User: What surface of the target does the binder cover? The target is the bacterial molybdopterin synthase sulfur carrier subunit, and the binder is a 75-residue helical minibinder.

Target: MKVNVLAFGIAKEIVGGSTVEVELTSDATVGELRAELEEQYPRLAQLASFMIAVNNEYAVADNALQQRDEIAIIPPVSGG

Starting binder: QSARLDRAVQAAINFILQQLIRFRDDLLRRGSYTRAAIERRARQIVGELFDDFSEERRQEIFDEIMSRFEEYLRQ

Predicted complex (target, then binder):
């Protein structure tokens, strides 16, 4: 299963564009997507906490993914 | 407004709204809540996430966020 992930702010610089395609198993979860992103892009792991949103909502690790899901990674913002 | 927003921007707006709600809760706990503090935080976050958008597009996003934040407060 391939999903398209949208990036904002500094995440765009880390992944090299505003979108990135990620290959996952057909039963993948948000947690597995996060792990794959951090493996492919170690600088994402260094951000302390980036968020994954699915279909305009925050997602937790156990949420299942589908290929047509609209997925975004949102970097931490300063002044927190 | 929906013609100016795409799905990626919608996800980021939802994130920013949650950040503002948490920030308000923190300010209330510290006794320092003001509407101006919320607006300053929103402008800061919009500037960081949409740094490559035009000023006009960032203003539209800020206005939408503040509208949704005020709707949240009315619940």
């Amino acid at each position: 299963m391939k999903v398209n992930v949208l990036a904002f702010g500094i995440a765009k610089e880390i992944v090299g564009g505003s979108t990135v395609e990620v290959e996952l198993t057909s039963d993948a979860t948000v947690g597995e997507l996060r792990a794959e992103l951090e493996e492919q892009y170690p600088r994402l792991a260094q951000l302390a906490s980036f968020m994954i949103a699915v279909n305009n909502e925050y997602a937790v690790a156990d949420n299942a993914l589908q290929q047509r899901d609209e997925i975004a990674i949102i970097p931490p913002v300063s002044g927190g | 407004q929906s013609a100016r927003l795409d799905r990626a921007v919608q996800a980021a707006i939802n994130f920013i709204l949650q950040q503002l709600i948490r920030f308000r809760d923190d300010l209330l706990r510290r006794g320092s809540y003001t509407r101006a503090a919320i607006e300053r935080r929103a402008r800061q976050i919009v500037g960081e996430l949409f740094d490559d958008f035009s000023e006009e597009r960032r203003q539209e996003i800020f206005d939408e966020i503040m509208s949704r934040f005020e709707e949240y407060l009315r619940q």

Reply: It covers a largely nonpolar patch of strands and loops, including the target's Leu6, Phe8, Met51, Tyr58 and Ile74, and extends to the tail around Val77 and Ser78. The target's Lys12 and Glu70 add charges at the edges. All structures and outcomes here are computed by structure prediction, with no binding measured.

User: The first trial on the binder is Arg7→Asp/Gln10→Met/Ala11→Lys/Gln44→Leu. What happens?

Reply: Arg7 forms a salt bridge with the target's Glu70, Gln44 hydrogen-bonds to its Ser78, and Gln10 and Ala11 graze its Asn56. The predicted effect is negative, and no reliable pose emerges. Asp7 may repel Glu70, and lysine may crowd the space around position 11.

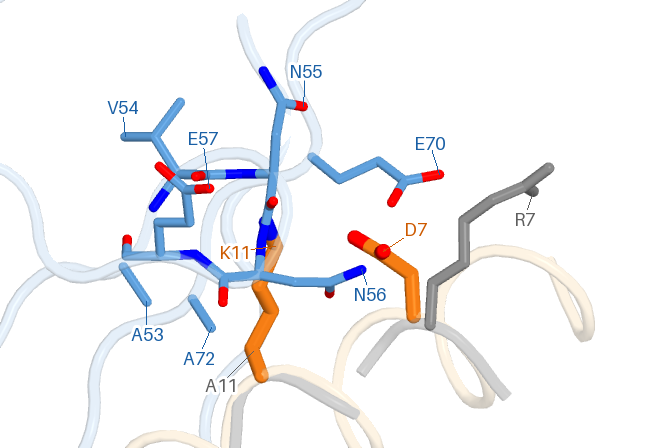
Ala11→Lys/Arg7→Asp laid onto the earlier pose near the target's Ala53, Asn56 and Glu70, with old side chains gray, new ones orange and target residues blue. Each close-up shows one of several predicted models, with close polar atoms joined by dashes; the text counts only contacts that most of the models share.

User: What about Ala8→Arg/Val46→Ile?

Reply: Ala8 rests against the target's Leu6 and Phe8, while Val46 makes no lasting contact. Predicted affinity increases, making this the parent, the design that further mutations build on. Arg8 touches only Leu6, Ile46 stays off the target, and binder Asp51 sits near the target's like-charged Glu13. These contacts don't explain the gain.

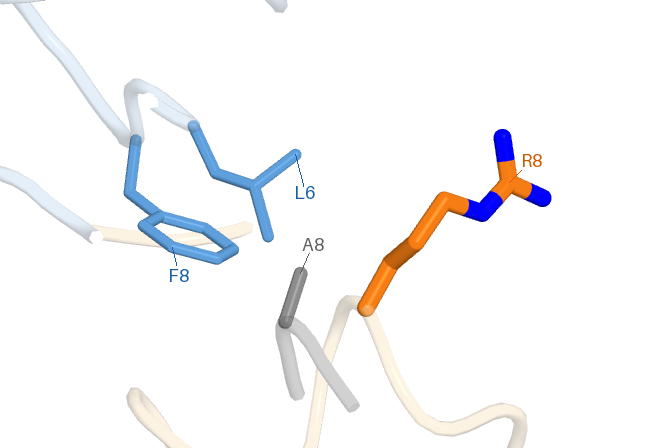
Ala8→Arg beside the target's Leu6 and Phe8.

User: And Arg7→Lys/Arg8→Phe?

Reply: These arginines meet the target's Glu70 and Leu6, respectively. The pair is computed to be unfavorable. The binder's new Phe8 still touches Leu6, but Lys7 lies against Glu70 without a salt bridge, so the lost pairing may be the cost.

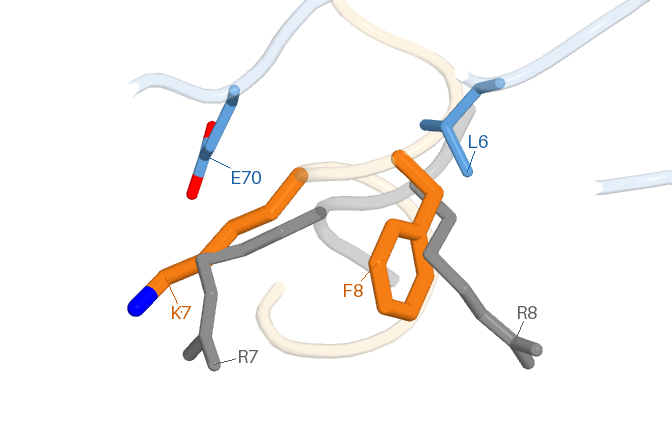
Arg8→Phe/Arg7→Lys with the target's Leu6 and Glu70.

User: How does Ala12→Gly/Gln18→Lys/Arg22→Ser/Phe50→Gln fare?

Reply: Ala12 and Phe50 both contact the target's Phe8, Gln18 leans on its Tyr58, and Arg22 has no regular partner. Predicted affinity decreases, with no dependable pose. Removing nonpolar cover from Phe8 is a plausible cause, and glycine may also loosen the first helix.

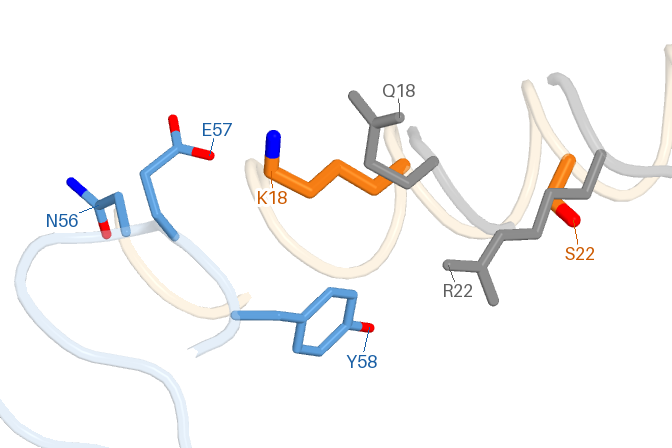
Gln18→Lys/Arg22→Ser near the target's Asn56, Glu57 and Tyr58.

User: What comes of Arg8→Glu/Gln10→Arg/Asn14→Ser/Glu48→Leu?

Reply: Arg8 touches the target's Leu6, Gln10 brushes its Asn56, and Asn14 hydrogen-bonds to that residue's backbone. Glu48 meets the target's Val77 and hydrogen-bonds to Ser78. The predicted effect is negative, leaving the pose uncertain. Leucine's side chain cannot hydrogen-bond and serine may fall short of Asn56, though neither mutation is isolated.

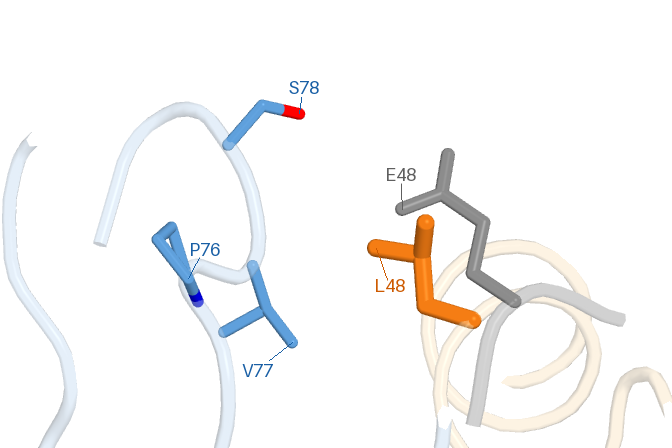
Glu48→Leu beside the target's Pro76, Val77 and Ser78.

User: What does Leu49→Asp/Asp51→Glu do?

Reply: Leu49 nestles among the target's Phe8, Ile74, Pro75 and Val77, with a backbone hydrogen bond to Gly9. Asp51 pairs with the target's Lys12. Predicted affinity decreases sharply, and no convincing pose is found. Burying aspartate among nonpolar groups probably costs more than lengthening the acid at 51.

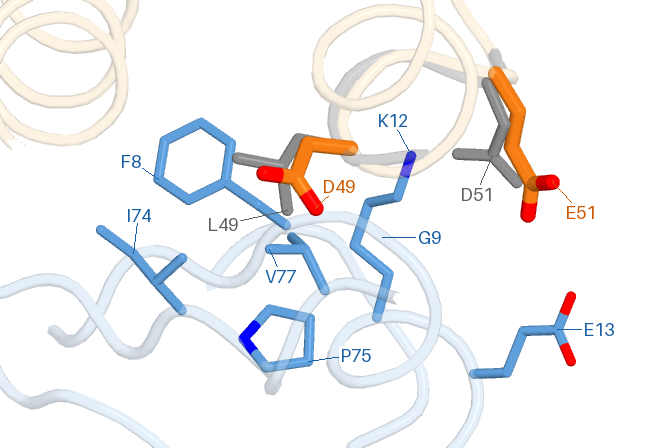
Leu49→Asp/Asp51→Glu laid onto the earlier pose near the target's Phe8, Lys12, Ile74 and Val77.

User: And the binder's Ala12→Pro/Glu70→Asp?

Reply: Ala12 touches the target's Phe8, while the binder's own Glu70, in its third helix, has no stable target contact. The predicted effect is strongly positive, and this becomes the parent. Pro12 reaches both Phe8 and Ile74, and binder Gln10 settles against the target's Asn56. Proline often disrupts helices, but here its ring may fill a nonpolar gap. Asp70 remains off the interface, though it could contribute indirectly.

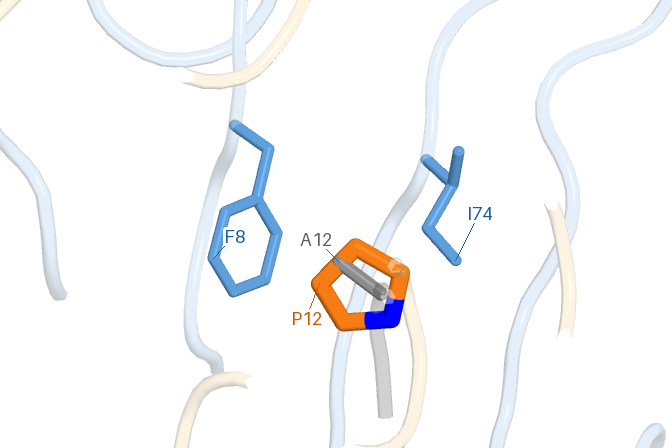
Ala12→Pro with the target's Phe8 and Ile74.

User: What happens with Arg8→His/Glu48→Gln?

Reply: Arg8 lies on the target's Leu6, and Glu48 contacts Val77 and hydrogen-bonds to both the backbone and side chain of Ser78. This is computed to be unfavorable. His8 retains Leu6, and Gln48 keeps Val77 and the backbone bond but loses the side-chain bond, which may weaken the hold on the tail.

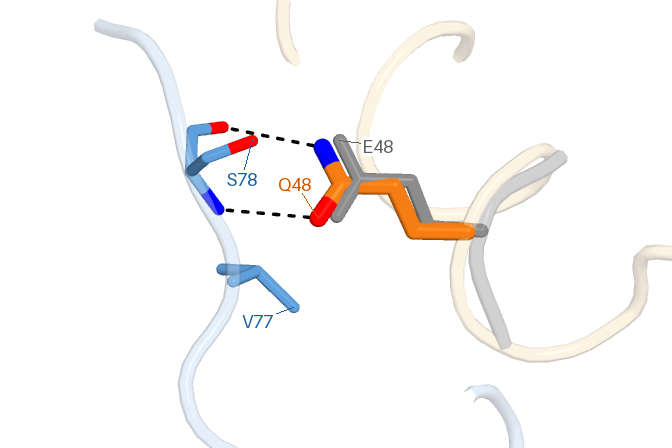
Glu48→Gln beside the target's Val77 and Ser78.

User: How about Ala3→Pro/Val9→Ile?

Reply: Neither original residue consistently touches the target. Predicted affinity is essentially unchanged, so the parent stays. Pro3 makes no contact and Ile9 only skims the target's Phe8, apparently too little to matter.

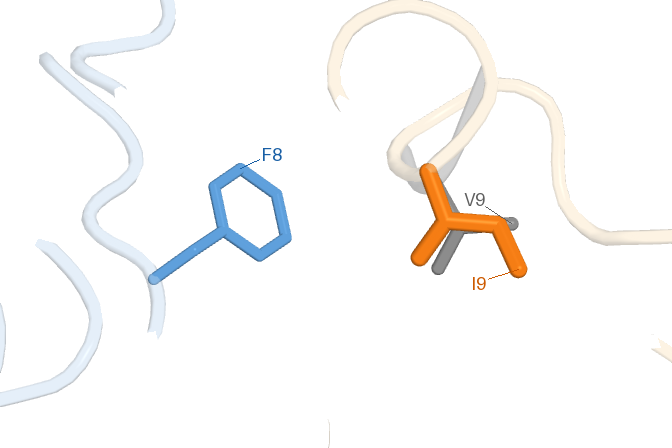
Val9→Ile near the target's Phe8.

User: And Asn14→Arg/Phe50→Glu?

Reply: Asn14 bonds to the backbone of the target's Asn56, and Phe50 sits against its Phe8. The predicted effect is strongly negative. Arg14 preserves the bond and Glu50 still touches Phe8, but binder Pro12 loses the target's Ile74. A carboxylate is likely a poor replacement for a ring in this nonpolar cluster, though Arg14 may share responsibility.

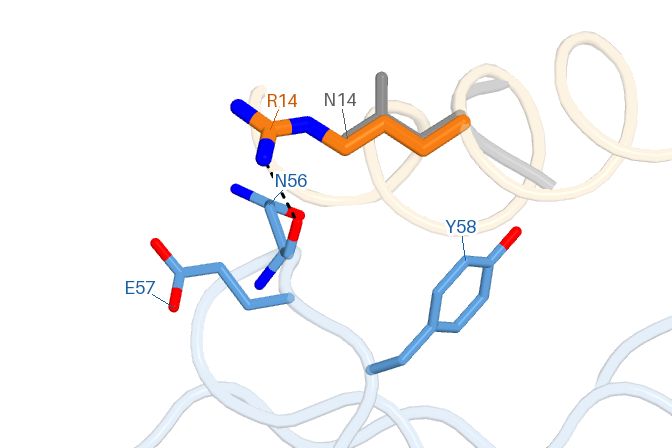
Asn14→Arg near the target's Asn56, Glu57 and Tyr58.

User: What about Gln1→Ser/Ala3→Pro/Leu5→Gly/Val9→Ile?

Reply: All four lie near the binder's N-terminus, without persistent target contacts. The set is computed to be favorable and is carried forward as the parent. The only new contact is Ile9 grazing the target's Phe8. Since Pro3 and Ile9 were neutral as a pair, Ser1 or Gly5 probably matters, alone or in combination with them, but the contacts don't show how.

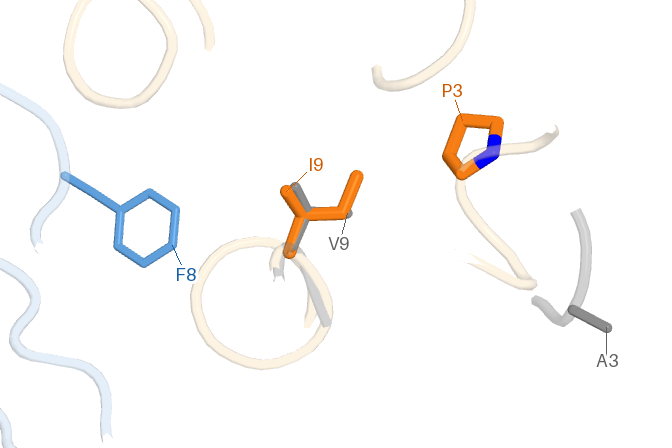
Val9→Ile/Ala3→Pro with the target's Phe8.

User: How does Arg7→Tyr/Gln10→Ala/Phe15→Trp/Arg41→Thr do?

Reply: Arg7 pairs with the target's Glu70, Gln10 meets Asn56, Phe15 lies among Met51, Tyr58, Ile74 and Val77, and Arg41 bonds to the Ser78 backbone and touches Gly79. Predicted affinity decreases greatly. Ala10 and Trp15 keep the same partners, but Tyr7 touches Glu70 without a salt bridge and Thr41 loses the tail. Those two losses are likely contributors.

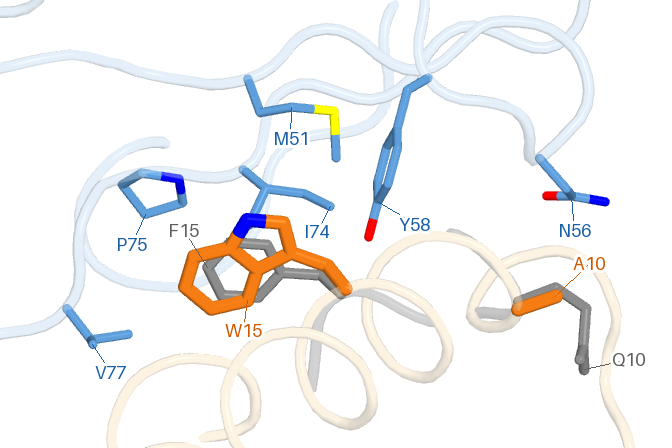
Phe15→Trp/Gln10→Ala near the target's Met51, Asn56, Tyr58 and Ile74.

User: And Gly5→Ile/Arg8→Ala/Phe15→His/Ser67→Arg?

Reply: Arg8 contacts the target's Leu6 and Phe15 occupies the patch around its Met51, while Gly5 and Ser67 have no partners. The predicted effect is negative. Ala8 only brushes the target's Leu6 and Phe8, and His15 gains a hydrogen bond to Tyr58 but loses Val77. Smaller side chains at both positions may cover the surface less well.

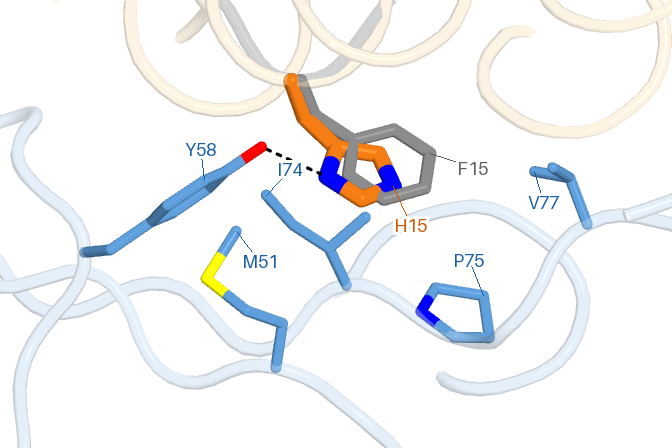
Phe15→His among the target's Met51, Tyr58, Ile74 and Val77.

User: What follows from Arg7→Phe/Arg8→Met/Phe15→Met/Leu49→Ile?

Reply: The arginines meet the target's Glu70 and Leu6, and Phe15 and Leu49 share its Ile74 and Val77. The combination is computed to be highly unfavorable. The Glu70 salt bridge disappears, neither Met15 nor Ile49 packs against Ile74, and binder Asn14 loses its bond to Asn56. New contacts, including Met8 with the target's Glu70 and Ile71, suggest a shifted binder that fits the central patch less well.

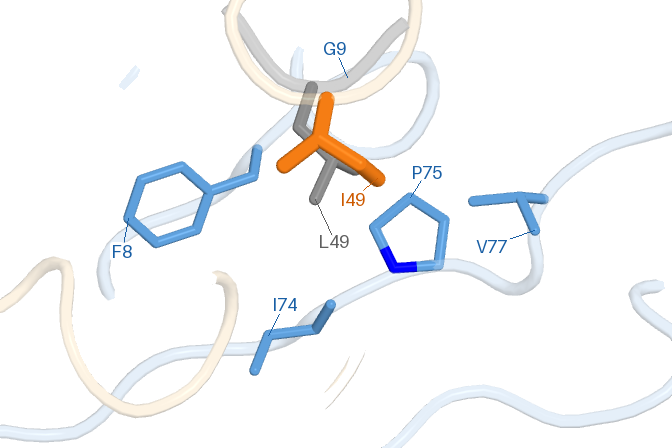
Leu49→Ile near the target's Phe8, Gly9, Ile74, Pro75 and Val77.

User: What about Gly5→Tyr/Asp25→Ala?

Reply: Neither residue engages the target. The predicted effect is neutral, and the parent is retained. The replacements make no steady contacts either, which suggests glycine itself is not essential at position 5.

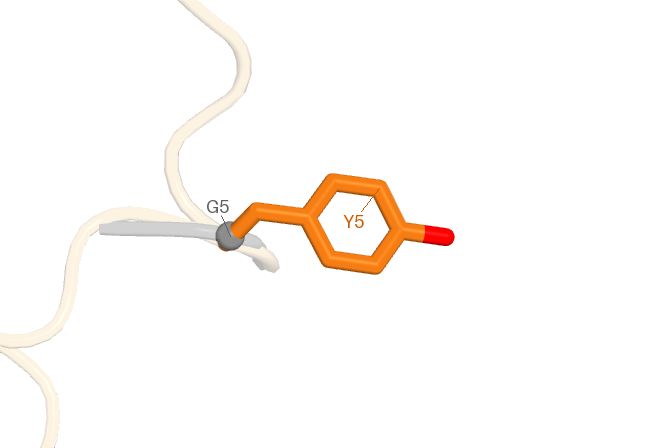
Gly5→Tyr, with no target residue close enough to draw.

User: And Phe15→Tyr/Glu48→Val?

Reply: Phe15 contacts the target's Met51, Tyr58, Ile74 and Val77, and Glu48 holds its Val77 and Ser78. Predicted affinity decreases. Tyr15 loses Tyr58, while Val48 just grazes Gly9 and Val77. As with leucine and glutamine at 48, poorer hydrogen bonding to Ser78 could be responsible.

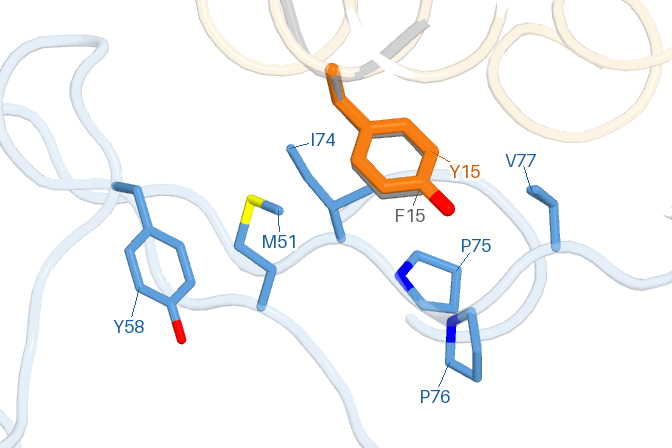
Phe15→Tyr among the target's Met51, Tyr58, Ile74 and Val77.

User: How does Arg8→Leu/Ile45→Trp/Leu49→Thr/Asp52→Gln turn out?

Reply: Arg8 touches the target's Leu6, Ile45 its Val77, and Leu49 its Ile74, Pro75 and Val77, while Asp52 pairs with Lys12. The predicted effect is markedly negative. Leu8 adds contact with the target's Glu70, and Trp45 bonds to the Ser78 backbone. However, Thr49 keeps only its backbone bond to Gly9, Gln52 forms no salt bridge, and binder Asn14 and Arg41 lose their hydrogen bonds. Lost packing at 49 is plausibly part of the cost.

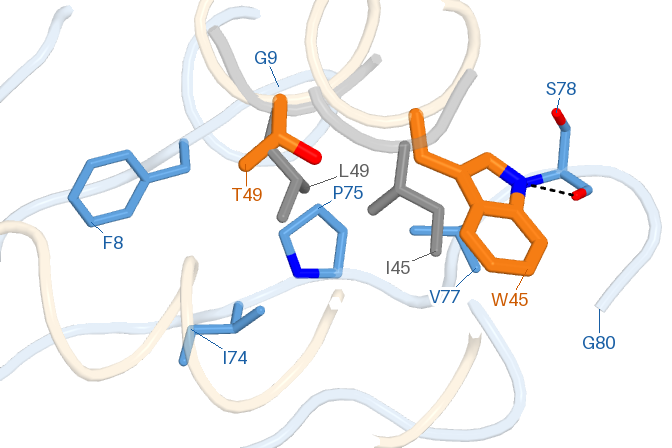
Leu49→Thr/Ile45→Trp near the target's Gly9, Ile74, Val77 and Ser78.

User: And Gln18→Ile/Leu49→Asp/Asp51→Trp/Asp52→Glu?

Reply: Gln18 rests on the target's Tyr58, Leu49 covers the area around its Ile74, and both aspartates pair with Lys12. Predicted affinity decreases steeply, and the binder has no trustworthy pose. Aspartate at 49 again looks ill-suited to nonpolar neighbors, and Trp51 cannot form a salt bridge.

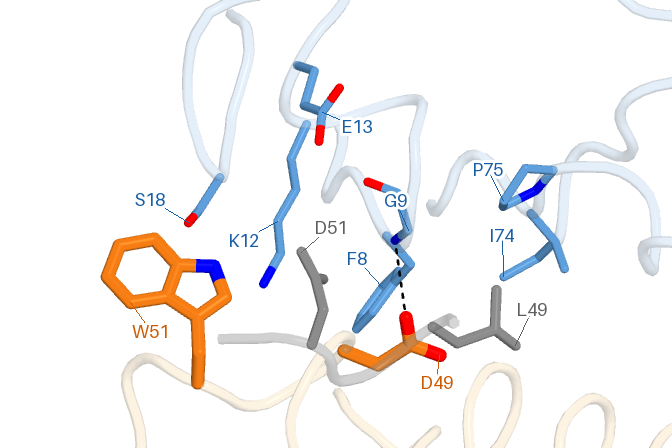
Leu49→Asp/Asp51→Trp near the target's Phe8, Lys12, Glu13 and Ile74.

User: Which design is best overall, and what does this target want?

Reply: The best carries Gln1→Ser/Ala3→Pro/Leu5→Gly/Ala8→Arg/Val9→Ile/Ala12→Pro/Val46→Ile/Glu70→Asp. Its predicted affinity is far above the start's, and its modelled interface is confident.

Final binder: SSPRGDRRIQAPINFILQQLIRFRDDLLRRGSYTRAAIERRARQIIGELFDDFSEERRQEIFDEIMSRFDEYLRQ

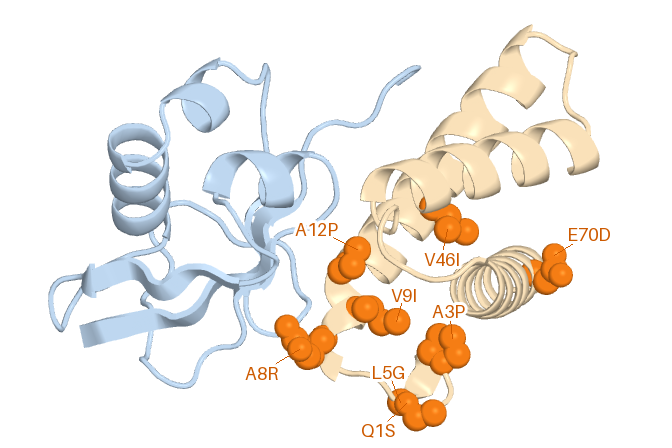
The whole final complex, with the target pale blue, the binder pale orange and side chains that differ from the start as orange spheres.

The predictions favor a nonpolar center, with binder Pro12, Phe15, Ile45, Leu49 and Phe50 covering the target's Phe8, Met51, Tyr58, Ile74 and Val77. Around it, they favor arginine at 7 for the target's Glu70 and at 8 against Leu6, asparagine at 14 for the Asn56 backbone, Arg41 and Glu48 for Ser78, and aspartates at 51 and 52 for Lys12.

Since every trial combines mutations, single-position preferences remain inferences. The predictions argue against charged or polar side chains at 49 and 50, against replacing Phe15 even with another ring, and against giving up the salt bridge at 7 or the hydrogen bonds to the target's tail.